Mutating a nanobody against an Actinomycetaceae toxin

The target is the toxin component of a toxin-antitoxin system from Actinomycetaceae, or possibly one domain of it, and the binder is a 120-residue nanobody. All structures here are computed, and each outcome is a prediction from a modelled interface rather than a measurement.

Target sequence: MRFEFTDSADKHGIPHADAEYAVMHHVDYEILHPRRPGEQSFMFVGLPHALARRYLEVGVAVDGRGRRIVFHAMEVTDLYRHLLPPTDQ

Starting design: EVQLVESGGGVVQPGRSLRLSCAASGFTFSSYGMHWVRQAPGKGLEWIGWILPAGLTFYNPSLKSLVTISRDDSTNTLYLQMNSLRAEDTAIYYCAREGDGHSRRRAAYWGKGTLVTVSS

Computed backbone of the complex, before any changes:
Amino acid sequence: MRFEFTDSADKHGIPHADAEYAVMHHVDYEILHPRRPGEQSFMFVGLPHALARRYLEVGVAVDGRGRRIVFHAMEVTDLYRHLLPPTDQ
Amino acid sequence: EVQLVESGGGVVQPGRSLRLSCAASGFTFSSYGMHWVRQAPGKGLEWIGWILPAGLTFYNPSLKSLVTISRDDSTNTLYLQMNSLRAEDTAIYYCAREGDGHSRRRAAYWGKGTLVTVSS
Repeated sequence: MRFEFTDSADKHGIPHADAEYAVMHHVDYEILHPRRPGEQSFMFVGLPHALARRYLEVGVAVDGRGRRIVFHAMEVTDLYRHLLPPTDQ
Repeated sequence: EVQLVESGGGVVQPGRSLRLSCAASGFTFSSYGMHWVRQAPGKGLEWIGWILPAGLTFYNPSLKSLVTISRDDSTNTLYLQMNSLRAEDTAIYYCAREGDGHSRRRAAYWGKGTLVTVSS
């Protein structure tokens, strides 16, 4: 699966491989309100690698061409903490 | 009421291809992720893959080259394309809808399955 990254996805210093791993092995996700017609957006929550202990939130948009665009990546915030397993909230 | 009905199973020869269908009703199909899962005789459940709205698709790595999941939101239908079938692909194949809220990723609502037998 191939992802493209926006400048905003780099804002918090998350390596692209870590964001991709978190999406591919996410523990949960939420559908976000679309920003434009024909585009769908998701917030994934997952670990950046198998041995990690801190979750990421990773925003992904799928556009009308089917391109997968990571627009946001950072350590999980309170806004998305409810997506974590109950023991990790 | 959520209803999922699989079809397209049957007896096929090794090396052939088969497409399974899952007809969905009782919910807004386009708003939910869908799963394919199989169970070979005497074995546990094996996850095949998962497809979100907008076609974002995740596969079991061991099956990635053999299967393709797609969806048609205009007909409320989920598909599983299987190629180069082998005897070990003999199983009951289930479609499932994801849950709501915290367990959204989990397969929460299941069809009754369709049997695929790969035999010469």

Residues are numbered sequentially along each chain, without an antibody numbering scheme. The starting design sits mainly on target strands, using its CDR2 loop. Binder W50 lies against target H26 and Y29, and binder L52 against target Y29, F42 and F44. Binder A54 touches target Q40 and V62, with a hydrogen bond from its backbone to Q40. Binder L56 meets target M1, F44 and R68, while binder F58 rests among target V23, M24, H26 and F44. From CDR3, E98 and R104 each contact and hydrogen-bond to target Y29.

Each variant carries a binder mutation and is compared with the baseline, the best design so far.

1. With R105->L in CDR3, predicted binding is reduced. The arginine only grazes target H26, V27 and D28, and the leucine variant cannot be placed reliably. Losing a positive charge near D28 may matter, though such light contacts do not establish the cause.

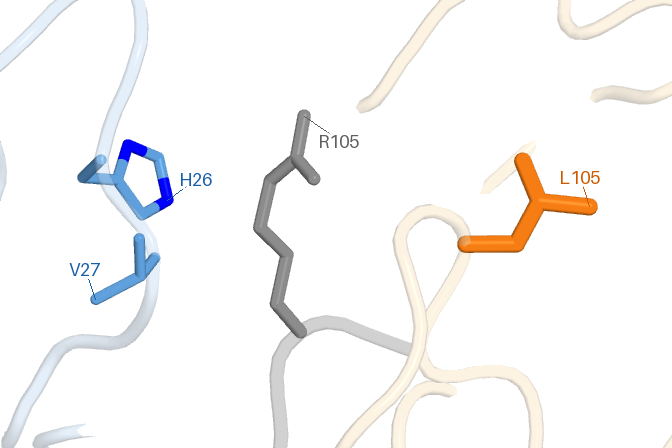
R105->L laid onto the earlier design's pose, with the old side chain gray, the new one orange, and target H26 and V27 blue. These views use one predicted model apiece and draw its polar contacts as dashes; the text follows the consensus of the predictions, so the two can differ.

2. G101->K leaves predicted binding unchanged. Neither residue makes a lasting contact from this CDR3 position. Neighbouring binder H102 gains a hydrogen bond to the backbone of target H82, without evident benefit, and the mutation is not kept.

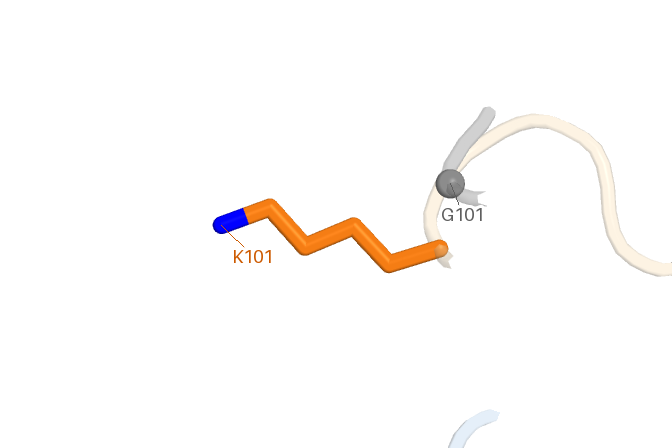
G101->K, with no target residue close enough to be drawn.

3. For P53->T in CDR2, predicted binding is essentially unchanged. Proline brushes target Q40 and F42, whereas threonine hydrogen-bonds to Q40. A new polar bond often only replaces bonds to water, which may be the case here. The baseline retains proline.

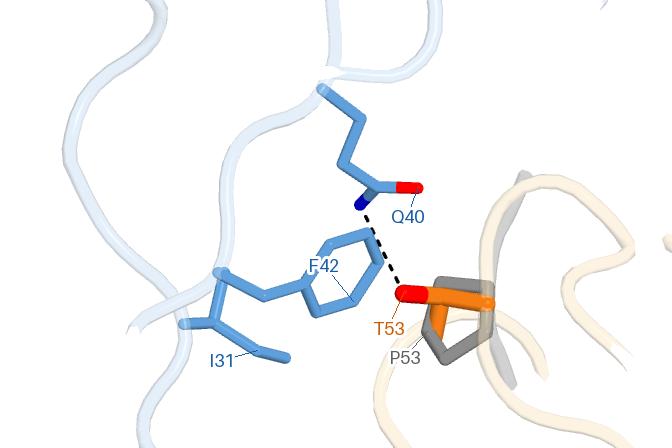
P53->T beside target I31, Q40 and F42.

4. The CDR3 mutation S103->M reduces predicted binding. Serine makes marginal contact with target D28, and the methionine variant has no dependable pose. A longer, nonpolar side chain may be awkward beside that acidic residue, but the contacts leave the reason open.

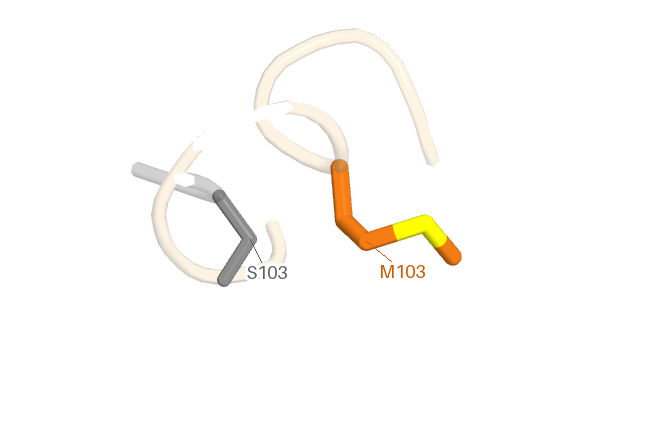
S103->M, with no target residue within drawing range.

5. With F58->Y, predicted binding is reduced. The phenylalanine ring fits among target V23, M24, H26 and F44, while the tyrosine variant's placement is uncertain. Tyrosine adds only a hydroxyl, suggesting that this largely nonpolar site lacks either room or a hydrogen-bond partner for it.

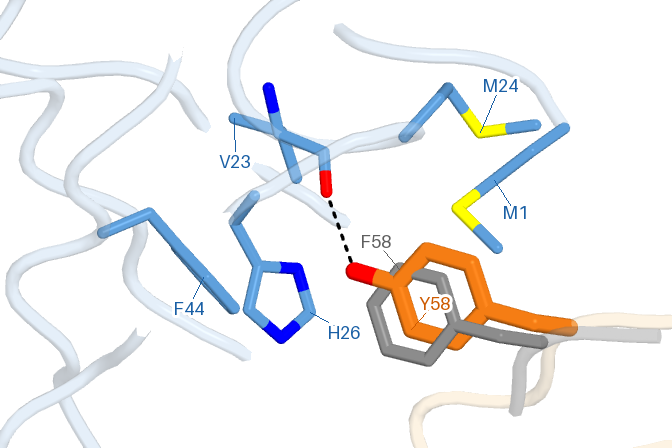
F58->Y among target M1, V23, M24, H26 and F44.

6. L52->V also reduces predicted binding. Leucine touches three aromatic residues of the target, Y29, F42 and F44, and no trustworthy complex emerges with valine. Being shorter and branched closer to the backbone, valine probably cannot span the same rings.

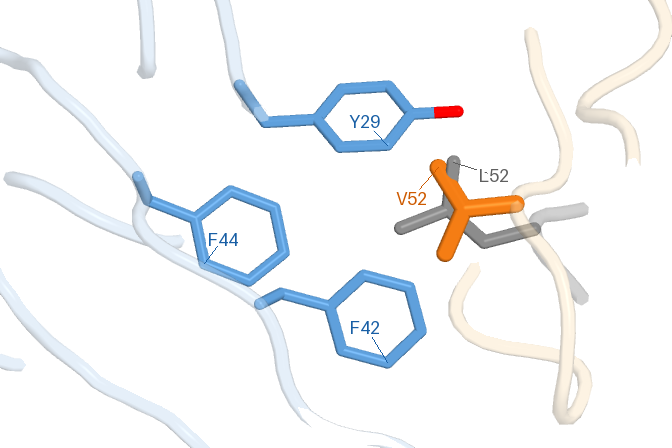
L52->V facing target Y29, F42 and F44.

7. With P53->M, predicted binding is improved. Where proline only skims target Q40 and F42, methionine packs against I31 and F42. Its long, flexible side chain appears to extend the hydrophobic interface, which the short, polar threonine does not. This variant becomes the baseline.

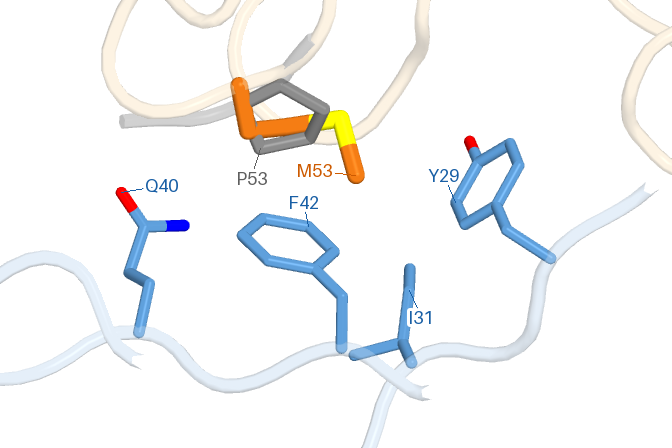
P53->M with target Y29, I31, Q40 and F42.

8. F58->M greatly reduces predicted binding. The ring that contacts target V23, M24, H26 and F44 is removed, and the variant has no convincing pose. Methionine is also hydrophobic, so the site seems to depend on phenylalanine's flat, rigid shape as well as its nonpolar character.

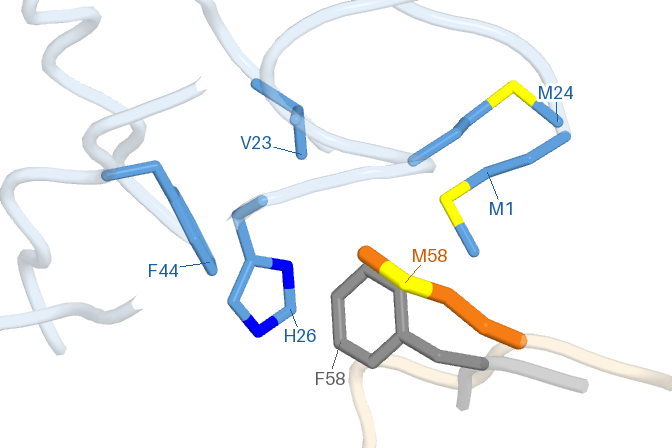
F58->M among target M1, V23, M24, H26 and F44.

9. For G33->R in CDR1, predicted binding is sharply reduced. Glycine sits just within reach of target Y29, and the arginine variant cannot be positioned with confidence. A large, charged side chain may crowd the region where several binder residues converge on that tyrosine.

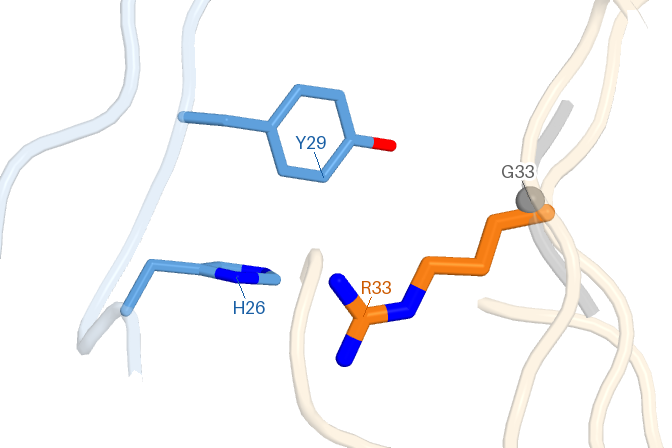
G33->R near target H26 and Y29.

10. L56->G leaves predicted binding greatly reduced. In the current baseline, leucine lies against target F42, F44, V62 and R68. Glycine has no side chain to cover that surface, and the variant's pose is unreliable. Lost packing is the likely cause, perhaps compounded by a more flexible CDR2.

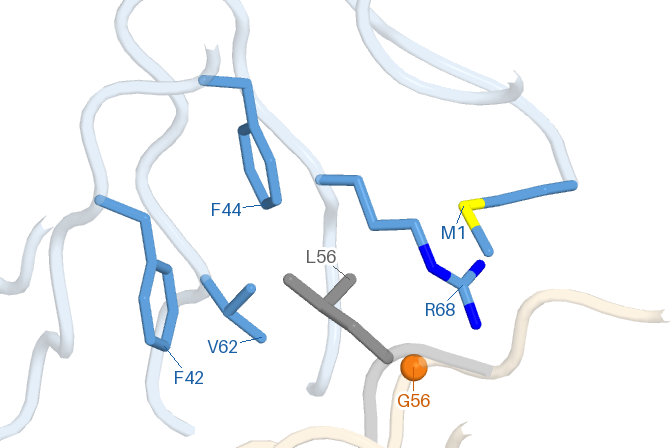
L56->G laid onto the earlier design's pose, with target M1, F42, F44, V62 and R68.

11. With L52->M, predicted binding is unchanged. Methionine preserves the contacts with target Y29, F42 and F44, and binder R105 gains packing against target H26. Taken with the valine result, this suggests that the position needs a nonpolar side chain of sufficient reach. Leucine stays in the baseline.

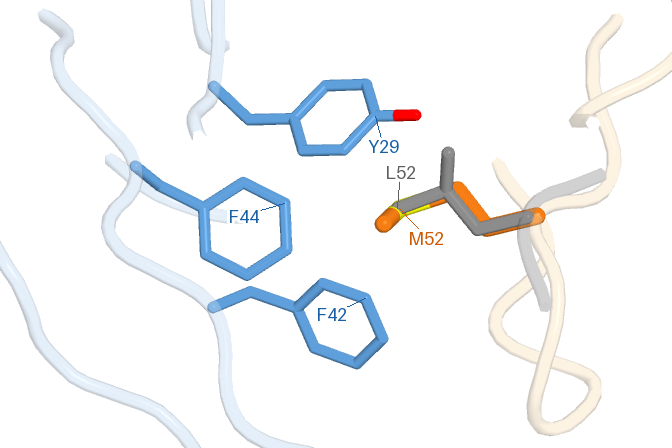
L52->M facing target Y29, F42 and F44.

12. W50->L greatly improves predicted binding. Tryptophan presses against target H26 and Y29, whereas leucine scarcely reaches H26. Elsewhere, binder R104 gains contact with target I31. Since the mutated residue itself touches less, a plausible inference is that removing the bulky indole lets CDR3 settle more closely against the target. The new baseline carries both L50 and M53.

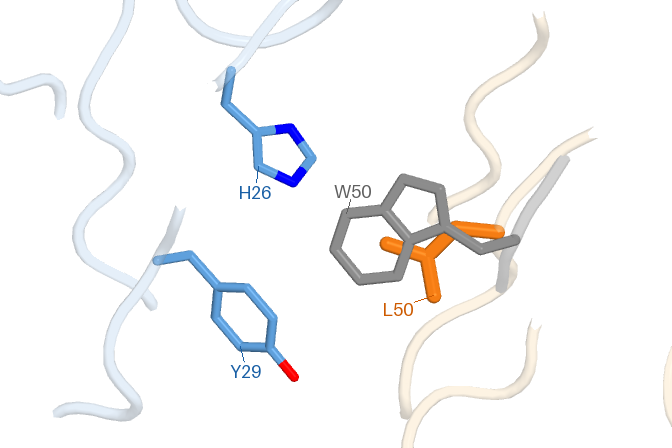
W50->L beside target H26 and Y29.

13. With R105->V, predicted binding is greatly reduced. In this baseline the arginine is closely engaged: it packs against target H26 and D28, hydrogen-bonds to both the side chain and backbone of H26, and bonds to D28 through its own backbone. Valine merely brushes target H26, V27, D28 and Y29. Its short, nonpolar side chain seems unable to sustain that network.

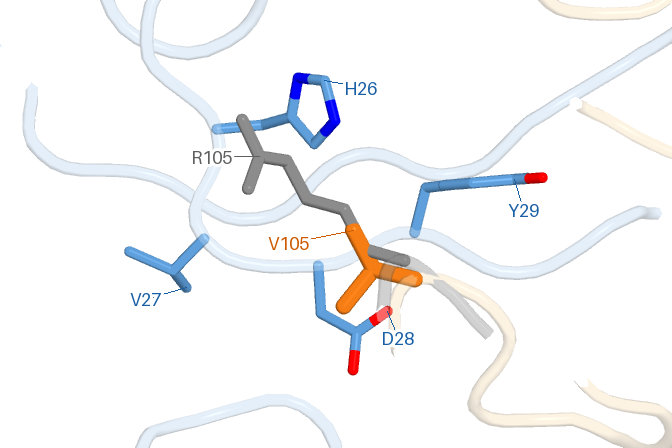
R105->V alongside target H26, V27, D28 and Y29.

14. G99->A in CDR3 leaves predicted binding unchanged. Neither glycine nor alanine touches the target consistently, so the added methyl group appears to be tolerated without contributing. It is not carried forward.

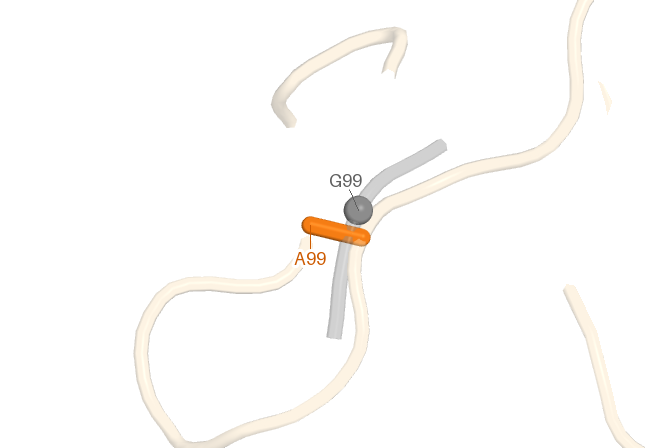
G99->A, with no target residue near enough to show.

15. F58->Y, now made alongside binder L50 and M53, greatly reduces predicted binding. Phenylalanine still sits among target V23, M24, H26 and F44, and tyrosine again yields no reliable placement. The changes elsewhere apparently do nothing to accommodate the hydroxyl.

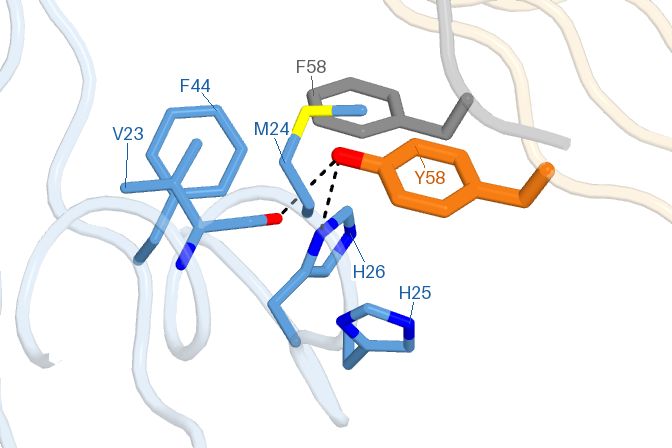
F58->Y among target V23, M24, H25, H26 and F44.

16. For R105->E, predicted binding is strongly reduced. Arginine's hydrogen bonds and packing with target H26 and D28 disappear, and glutamate forms no stable contact in their place. Its negative charge may be repelled by D28, although the losses with leucine and valine suggest that removing arginine is costly in itself.

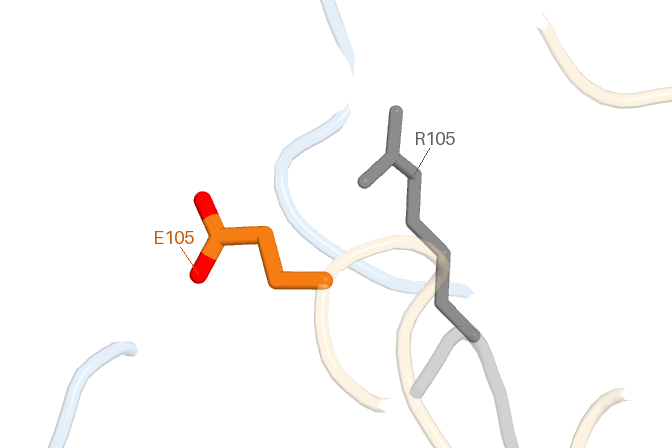
R105->E, with the old binder laid onto the new pose and no target residue close enough to be drawn.

The best design overall is variant 12, W50->L/P53->M relative to the start. Its predicted binding is greatly improved over the starting design, and its interface is modelled with confidence.

Final design: EVQLVESGGGVVQPGRSLRLSCAASGFTFSSYGMHWVRQAPGKGLEWIGLILMAGLTFYNPSLKSLVTISRDDSTNTLYLQMNSLRAEDTAIYYCAREGDGHSRRRAAYWGKGTLVTVSS

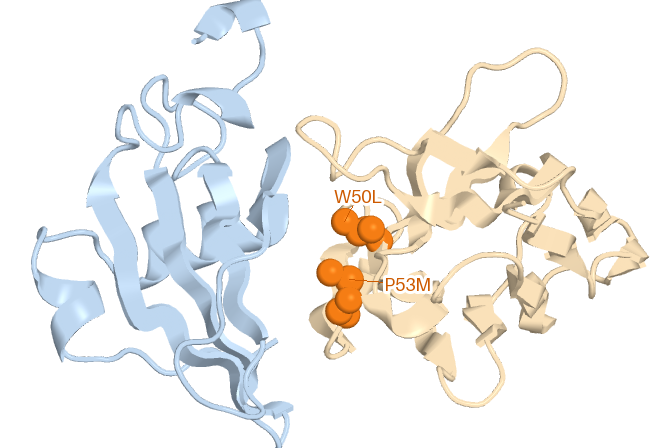
The final complex, with the target pale blue, the binder pale orange, and the side chains changed by W50->L/P53->M as orange spheres.

The predictions favor a binder whose CDR2 covers the target's hydrophobic surface around F42 and F44. Binder position 52 does well with leucine or methionine, position 53 with a methionine reaching target I31 and F42, and position 56 with leucine. At position 58, phenylalanine is preferred to both tyrosine and methionine. Position 50 fares far better with leucine than with tryptophan, despite making less direct contact.

Beside this patch, the predictions favor arginine at binder position 105, hydrogen-bonded to target H26 and D28. Binder A54 bonds to target Q40, binder E98 bonds to target Y29, and binder R104 packs against target Y29 and I31, though no variant tests these three positions. The changes to avoid in the binder are shortening the side chain at 52 or 56, altering the ring at 58, placing a nonpolar or acidic residue at 105, and introducing arginine at 33 or methionine at 103.